# Minibinder interface with a bacterial carboxymuconolactone decarboxylase family protein

The target is a bacterial carboxymuconolactone decarboxylase family protein.

Target sequence: MECRPDLLAANWAKTKATLFAGRLPLTTKVLMGVVVSAVRGSTGTLAPFLRLLISRADVGRPVLAAVMENRLDDPALSPVEGAVLTFARAAAADLRPSKEGLRAAGLDDEEIFEVVATVDLATSLGAFTDGLGIEPELSSP

Starting binder sequence: DLIKFYEKILDIIDENSKSPEAIGYRISLKAFIEAKKELKKKGYSSDEEFFKLAKKKYKKKKAKLN

Folding the sequences together gives this model.
């Protein structure tokens, strides 16, 4: 079937730069993707974001429980994890997310930009996959 | 493999939780598990088939909440 390989390549380039590069831990950004996907009801991105956690043994049961139960102030989450996931949830729900919590957790402007870019990526991939019924290319070999 | 992983995450979530987030994750995970099991019985599936089936099952489960 014909598709726009140029657009798929652009989506992968953005995914690679956003998730697999930068200063924030990969696992933290994957959890942000889980939260955004769930809030927006995007099954097409929720499944692949969850799949990325299968190889991430450093995500333990207490962190997953906190995220899945929406306890984003849970002590199992680091201050940075709690702040970025709170931001991601608010942004995904079309609430006015505040950067003040991110700054209070110690993020600088570059890290805040990376948080916003991660939320944007997860949101746009969700819209894309829902429209096309295809899995975004989040997996790496 | 993925079925066991989704079942592990599902086990983490309190099944009695009234949190909208916990409820949403539960129905998504159940939809993923059911879709994977159904396609596994067929012996072959594409990712596209999985996501279509999972989305259908998710929507059906979500509709039952209303």
């Amino acid at each position: 079937m014909e598709c726009r390989p140029d657009l798929l390549a652009a989506n992968w380039a953005k995914t690679k730069a956003t998730l697999f590069a930068g200063r924030l831990p990969l696992t933290t950004k994957v959890l942000m993707g889980v939260v955004v996907s769930a809030v927006r009801g995007s099954t097409g991105t929720l499944a692949p974001f969850l799949r990325l956690l299968i190889s991430r043994a450093d995500v333990g049961r207490p962190v997953l429980a906190a995220v899945m139960e929406n306890r984003l102030d849970d002590p199992a989450l680091s201050p940075v994890e709690g702040a970025v996931l709170t931001f991601a949830r608010a942004a995904a729900a079309d609430l006015r997310p505040s950067k003040e919590g991110l700054r209070a957790a110690g993020l600088d402007d570059e890290e805040i930009f990376e948080v916003v870019a991660t939320v944007d990526l997860a949101t746009s991939l969700g819209a894309f996959t829902d429209g096309l019924g295809i899995e975004p290319e989040l997996s790496s070999p | 493999d993925l079925i066991k992983f989704y079942e592990k995450i599902l086990d983490i979530i309190d099944e009695n939780s009234k949190s909208p987030e916990a409820i949403g994750y539960r129905i998504s995970l159940k939809a993923f598990i059911e879709a994977k099991k159904e396609l596994k019985k067929k012996g072959y599936s594409s990712d596209e088939e999985f996501f279509k089936l999972a989305k259908k099952k998710y929507k059906k489960k979500k509709a039952k909440l209303n």

All structures here are models, and the effects on binding are computed estimates that no experiment has tested.

## Polar edges and the helix 1 face

Trial 1 applies Asp11Val/Glu21Tyr/Asp47Asn to the starting binder. Asp11 hydrogen-bonds through its backbone to target Arg61, Glu21 bonds to target Asn70, and Asp47 sits near the like-charged target Glu135. The variant ranks far worse. Asn47 gains a hydrogen bond to Glu135 and Tyr21 rests against target Val39, Asn70 and Arg89, but losing the bonds to Arg61 and Asn70 may outweigh this.

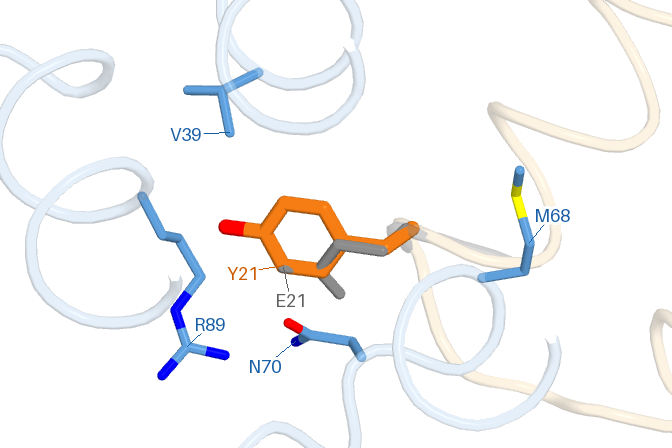
Glu21Tyr, with the old side chain in gray, the new one in orange, and target Val39, Met68, Asn70 and Arg89 in blue. Throughout, dashed lines are the polar contacts of just the one model drawn; a bond that most other predictions lack is treated as absent in the text.

Trial 2, Leu2Val/Asp47Asn/Tyr58Asp, changes residues lying against target Arg51, Glu135 and Thr43, respectively. It is predicted to impair binding severely. No reliable bound arrangement emerges, so contacts cannot explain the result.

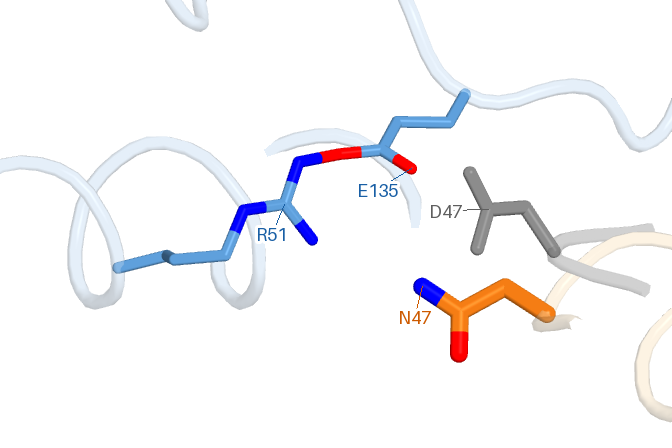
Asp47Asn overlaid on the earlier pose, with target Arg51 and Glu135.

In trial 3, Phe5Tyr/Glu21Gln/Glu48Asp alters a ring contacting target Leu50, Leu53 and Ile54, the partner of target Asn70, and a residue grazing target Gly133. This ranks worse. Gln21 keeps its hydrogen bond, but Tyr5 retains only Ile54, and binder Ala22 loses its backbone bond to target Met68, suggesting a looser fit.

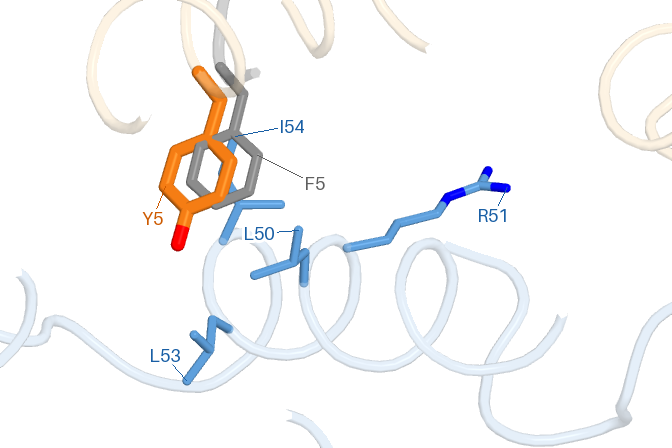
Phe5Tyr beside target Leu50, Arg51, Leu53 and Ile54.

Trial 4 makes Phe5Tyr/Ile12Val/Phe51Tyr. Phe5 occupies that same hydrophobic patch, Ile12 contacts target Arg61, Leu64 and Ala65, and Phe51 meets target Ala47, Pro48 and Glu135. The set is predicted to improve binding and replaces the start as the working design. Tyr5 keeps the patch and hydrogen-bonds to the backbone of target Leu50 and Ile54, while Val12 keeps its neighbors. Tyr51 moves against target Gly44, Gly133 and Ile134 and bonds to Asp130. The added bonds may help, although trial 3 shows that Tyr5 does not always form them.

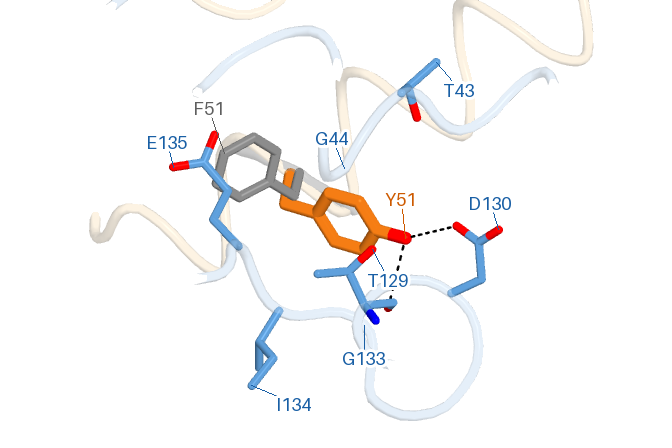
Phe51Tyr among target Gly44, Asp130, Gly133, Ile134 and Glu135.

## Around target Met68 and the adjoining helices

Trial 5 brings Asp11Thr/Ile13Lys/Lys52Met to the new working design. Asp11 now has a salt bridge as well as its backbone bond to target Arg61, loop residue Ile13 leans on target Met68, and Lys52 skims target Gly133. The result ranks far worse and has no dependable placement. Removing a charge pair while putting lysine at a hydrophobic contact is a plausible cause.

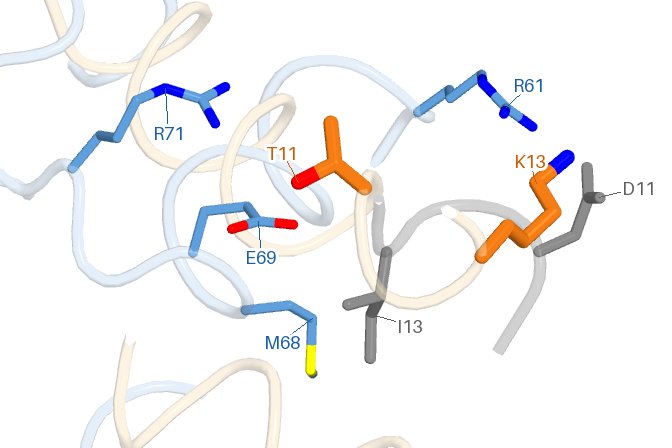
Ile13Lys and Asp11Thr overlaid on the earlier pose, with target Arg61, Met68, Glu69 and Arg71.

Ala22Arg/Tyr25Asn/Tyr58Phe follows in trial 6. On helix 2, Ala22 bonds backbone to backbone with target Met68 and touches Glu69, while Tyr25 covers target Val34, Ala38 and Met68. Tyr58 contacts target Thr43. Binding is predicted to be greatly impaired, and the binder's position is uncertain. Arginine may crowd the close backbone approach, and asparagine offers little nonpolar surface.

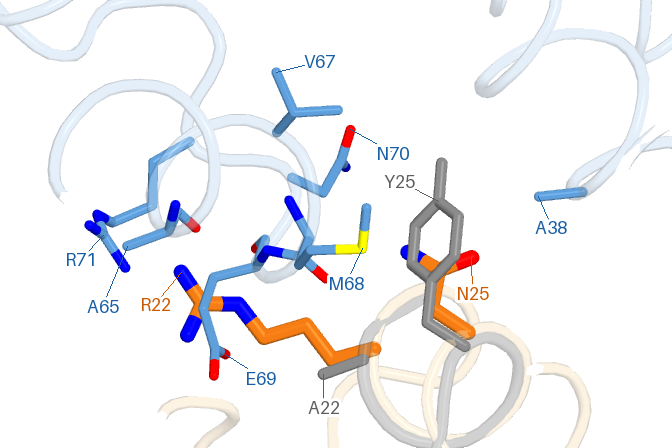
Tyr25Asn and Ala22Arg overlaid on the earlier pose, near target Ala38, Met68 and Glu69.

Trial 7 tests Asp14Gly/Leu29Ile/Phe50Asn. The backbone of Asp14 bonds to target Glu69, whereas Leu29 only brushes target Leu50, and Phe50 target Ala47 and Glu135. It ranks far worse, with no clear binding mode. The light contacts explain little, though a more flexible loop or a weakened binder core could be responsible.

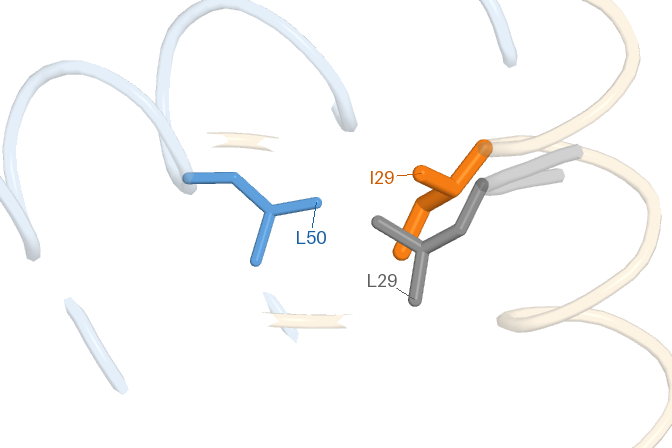
Leu29Ile next to target Leu50.

Trial 8, Val12Leu/Ile13Leu/Tyr25Trp, reshapes the residues against target Arg61, Leu64 and Ala65 (Val12), Met68 (Ile13), and Val34, Ala38 and Met68 (Tyr25). It is predicted to impair binding sharply. The model cannot place the binder with confidence. As all the replacements are hydrophobic, size and branching probably matter here.

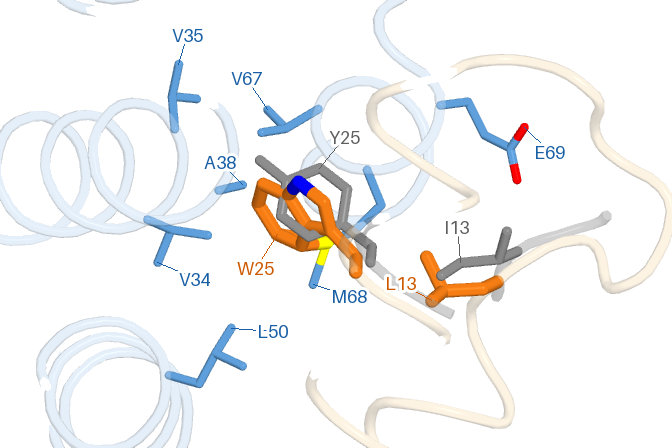
Tyr25Trp and Ile13Leu with target Val34, Ala38, Leu50 and Met68.

In trial 9, the substitutions are Ile9Pro/Phe32His/Phe50Tyr. Ile9 contacts target Leu50 and Met68, Phe32 lies on target Thr43, Leu46 and Ala47, and Phe50 is at the fringe of the interface. The variant ranks far worse. His32 hydrogen-bonds to Thr43 but leaves Leu46, Tyr50 makes no lasting contact, and Pro9 meets target Ile54 and Leu64. Proline likely distorts helix 1, where binder Tyr5 loses its hydrogen bonds to the target.

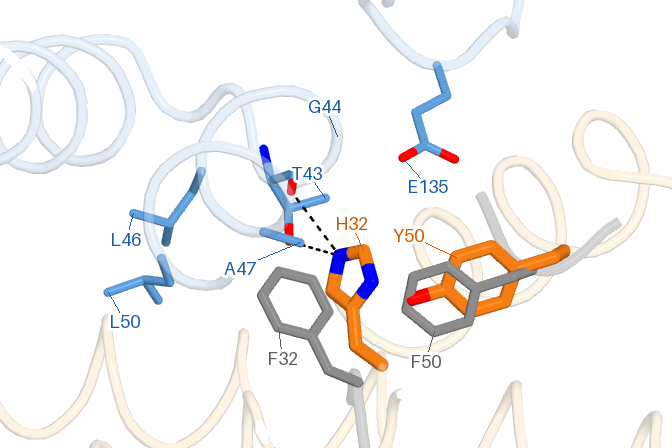
Phe32His and Phe50Tyr with target Thr43, Leu46, Ala47 and Glu135.

Trial 10 introduces Tyr5Asp/Tyr25Ile/Tyr58Ile, replacing the rings at the target's Ile54 patch, Met68 patch and Thr43. This combination ranks worse. Ile58 still reaches Thr43, but Asp5 keeps only Ile54 and Ile25 no longer reaches target Val34. Binder Ser17 and Ala22 also lose their bonds to target Glu69 and Met68. Thinner coverage of both patches probably contributes.

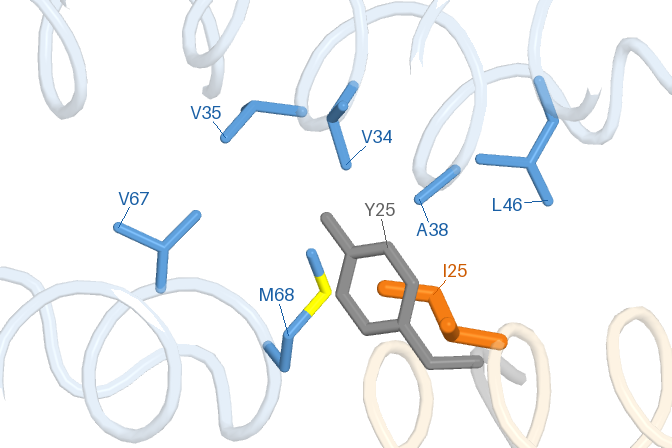
Tyr25Ile facing target Val34, Ala38 and Met68.

## Helix 1 and the surface around target Arg51 and Ile54

Trial 11 is Tyr6Gln/Asp11Ala/Ser19Asp. Tyr6 lightly touches target Ala47 and Leu50, Asp11 pairs with target Arg61, and Ser19 grazes target Glu69 and Asn70. The substitutions are predicted to impair binding heavily and give no trustworthy complex. Possible causes are the lost salt bridge and a new negative charge near Glu69.

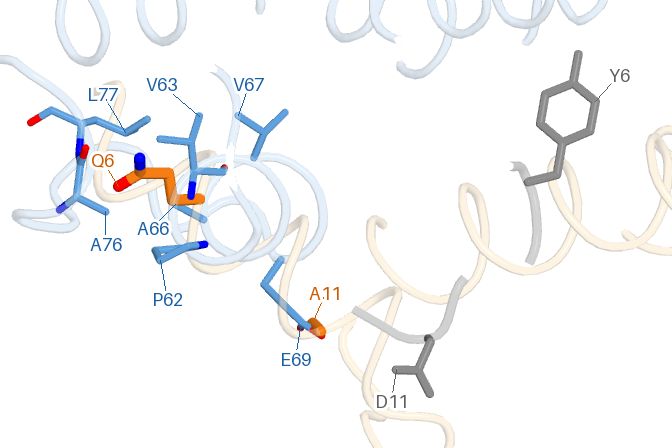
Tyr6Gln and Asp11Ala overlaid on the earlier pose, with target Pro62, Val63, Ala66, Val67 and Glu69.

Trial 12, Tyr5Phe/Val12Ile/Gly24Asn, restores the starting residues facing target Ile54 and Leu64 and replaces a glycine with no consistent target contact. It ranks worse. Packing partners at binder positions 5 and 12 are unchanged, and Asn24 bonds to the backbone of target Ala38. Phe5 lacks the hydroxyl that reached the target backbone, which may explain part of the drop.

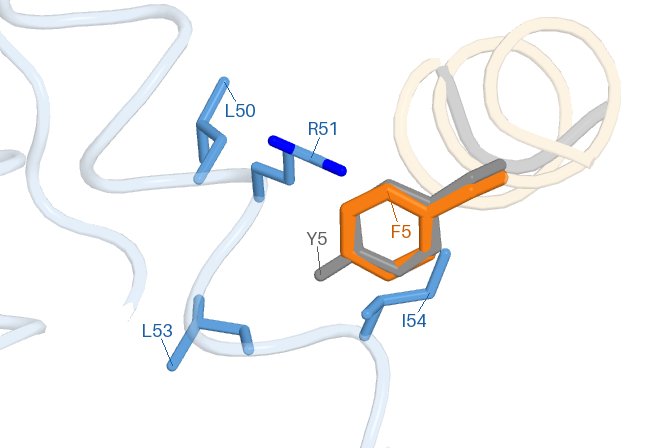
Tyr5Phe against target Leu50, Arg51, Leu53 and Ile54.

Trial 13 makes Leu2Asn/Tyr5Leu/Tyr51Ala. Leu2 rests on target Arg51, Tyr5 bonds to the backbone of target Leu50 and Ile54, and Tyr51 bonds to target Asp130 while touching Gly44, Gly133 and Ile134. The variant ranks far better and becomes the working design. Asn2 hardly reaches target Arg51, but Leu5 sits against it and Ile54, and binder Tyr6 now both lies against that arginine and hydrogen-bonds to it. Binder Ile9 trades target Met68 for Ile54, and Ala51 touches only target Ile134. Smaller side chains may let the helices settle more favorably, though no single substitution can be credited.

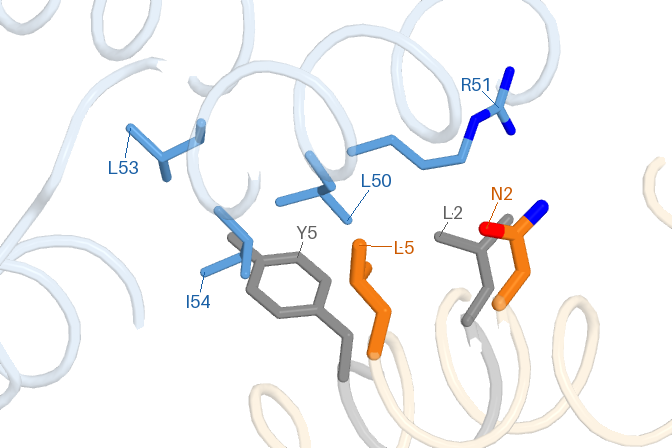
Tyr5Leu and Leu2Asn with target Leu50, Arg51, Leu53 and Ile54.

In trial 14, Ile9Arg/Tyr25Ala/Ala51Asn changes the residues contacting target Leu50, Ile54 and Leu64 (Ile9), the Met68 patch (Tyr25) and Ile134 (Ala51). It is predicted to impair binding. The binder shifts: Arg9 bonds to the backbone of target Ile54, Arg56 and Val59, Ala25 meets target Leu50 and Met68, and Asn51 makes only faint contact. Binder Leu5 and Tyr6 let go of target Arg51, and the new bonds apparently do not compensate.

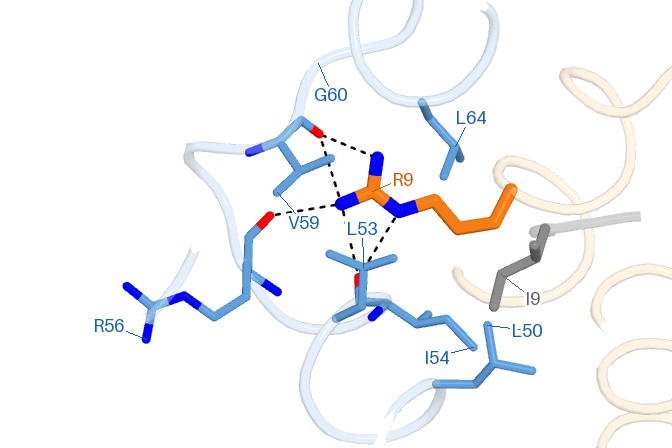
Ile9Arg near target Ile54, Arg56, Val59 and Leu64.

## The charged rim and the helix 2 face

Trial 15 tests Asn2Leu/Tyr6Leu/Glu21Arg. Asn2 skims target Arg51, Tyr6 bonds to it, and Glu21 holds target Asn70 while forming a salt bridge with Arg89. This ranks far worse, leaving the bound geometry unresolved. Leu6 cannot supply the tyrosine's hydrogen bond, and Arg21 would probably be repelled by Arg89.

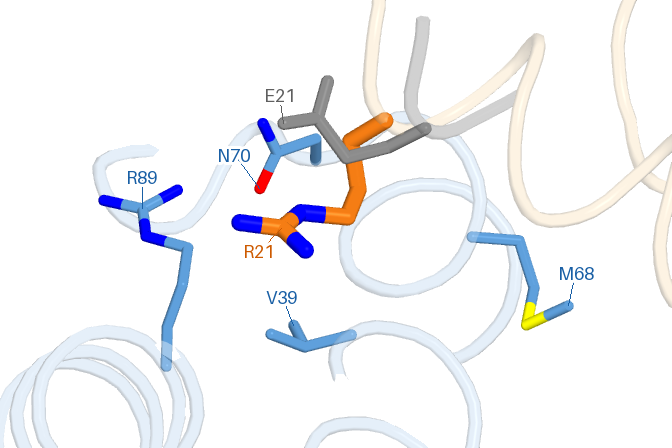
Glu21Arg with target Val39, Met68, Asn70 and Arg89.

Trial 16, Asp11Asn/Glu21Arg/Phe32Leu, alters the acids paired with target Arg61 and Arg89 and the ring on target Thr43, Leu46 and Ala47. Binding is predicted to be strongly impaired. Asn11 keeps the backbone bond to Arg61, Arg21 lies against target Val39 and Asn70, and Leu32 reaches only Ala47. The missing salt bridges and reduced packing are likely contributors.

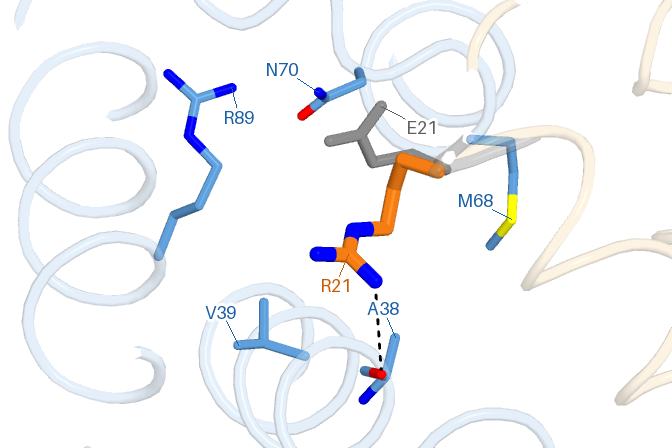
Glu21Arg beside target Ala38, Val39, Asn70 and Arg89.

Tyr25Gln/Asp47Leu/Glu48Tyr makes up trial 17. Tyr25 covers the target's Met68 patch, Asp47 sits near target Glu135, and Glu48 touches target Ile134. The design ranks far worse and finds no convincing position. Any relief of repulsion at Glu135 may be outweighed by putting a polar amide on the hydrophobic patch.

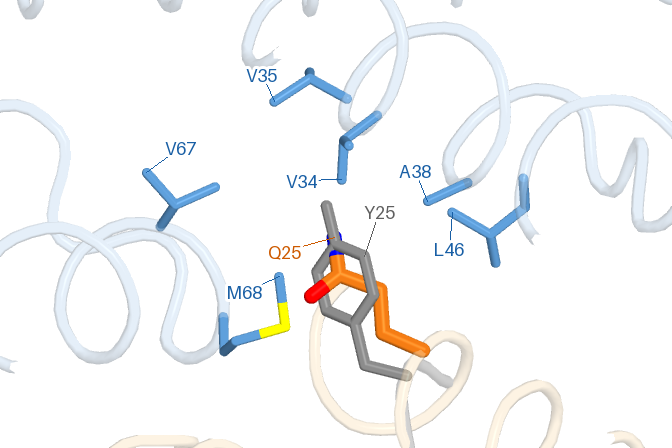
Tyr25Gln overlaid on the earlier pose, with target Val34, Ala38 and Met68.

Trial 18 applies Leu5Phe/Asp11Glu/Ser19Thr. Leu5 contacts target Arg51 and Ile54, Asp11 pairs with target Arg61, and Ser19 brushes target Glu69. The result ranks worse. Phe5 keeps only Ile54, Thr19 remains peripheral, and Glu11 scarcely meets Arg61, which suggests that this pairing depends on side-chain length as well as charge.

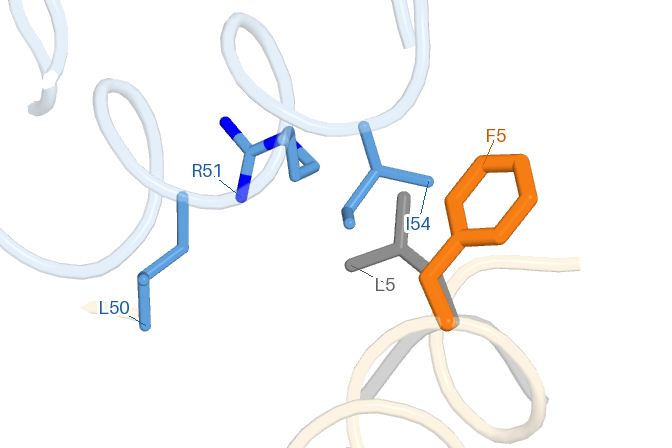
Leu5Phe next to target Leu50, Arg51 and Ile54.

Trial 19 changes helix 2 with Tyr25Arg/Leu29Tyr/Phe32Met. Tyr25 and Phe32 cover the patches around target Met68 and Leu46, and Leu29 just reaches target Leu50. It is predicted to impair binding severely. Arg25 bonds to the Met68 backbone and Tyr29 contacts Leu50 and Met68, but Met32 only grazes target Thr43. The binder shifts and its Tyr6 loses target Arg51, so the original rings may help position the whole interface.

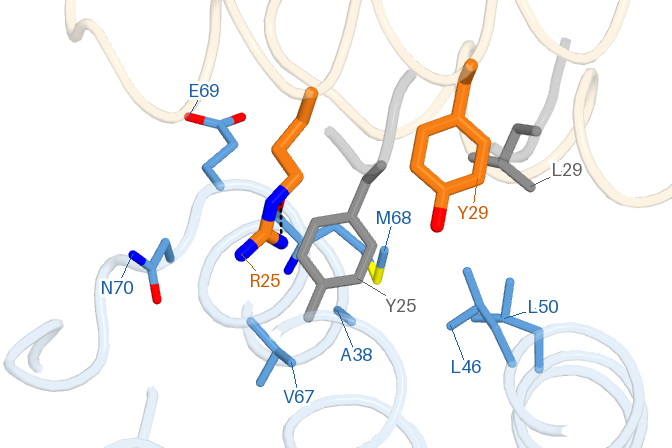
Tyr25Arg and Leu29Tyr with target Ala38, Leu46, Leu50 and Met68.

## The whole interface

The best design is that of trial 13, which ranks far better than the start and has a confidently modeled interface. Relative to the start, it carries Leu2Asn/Phe5Leu/Ile12Val/Phe51Ala.

Final binder sequence: DNIKLYEKILDVIDENSKSPEAIGYRISLKAFIEAKKELKKKGYSSDEEFAKLAKKKYKKKKAKLN

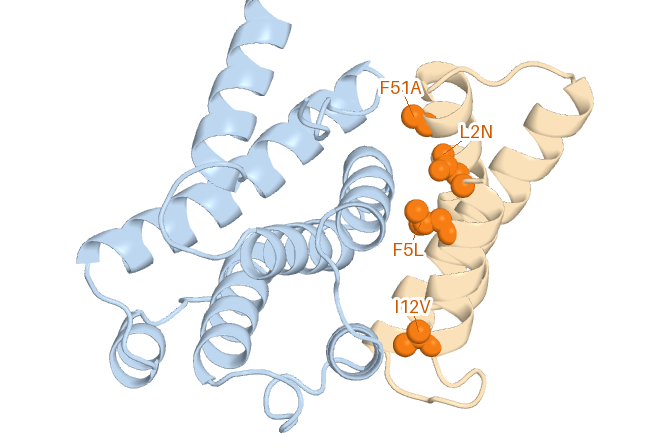
The final complex, with the target in pale blue, the binder in pale orange and side chains that differ from the start as orange spheres.

Every trial combines substitutions, so preferences at single positions are inferences. On binder helix 1, the predictions favor aliphatic Leu5, Ile9 and Val12 along target Leu50, Ile54 and Leu64, with Tyr6 hydrogen-bonding to target Arg51. On helix 2, they favor aromatic Tyr25 over target Val34, Ala38 and Met68, and Phe32 over target Thr43, Leu46 and Ala47. Between these helices, they favor keeping hydrophobic Ile13 on target Met68 and the bonds from Asp14 and Ser17 to target Glu69, with a small Ala22 nearby. At the rim, the favored residues are acidic Asp11 and Glu21, opposite target Arg61 and Arg89. On helix 3, alanine appears sufficient at binder position 51.

The predictions argue against removing or reversing those rim charges, placing proline in helix 1, and putting polar or charged side chains on the hydrophobic patches. Every variant that replaces binder Tyr25 ranks worse. Several variants also gain hydrogen bonds yet rank worse, so a new bond is best judged alongside the packing and charge pairs it displaces.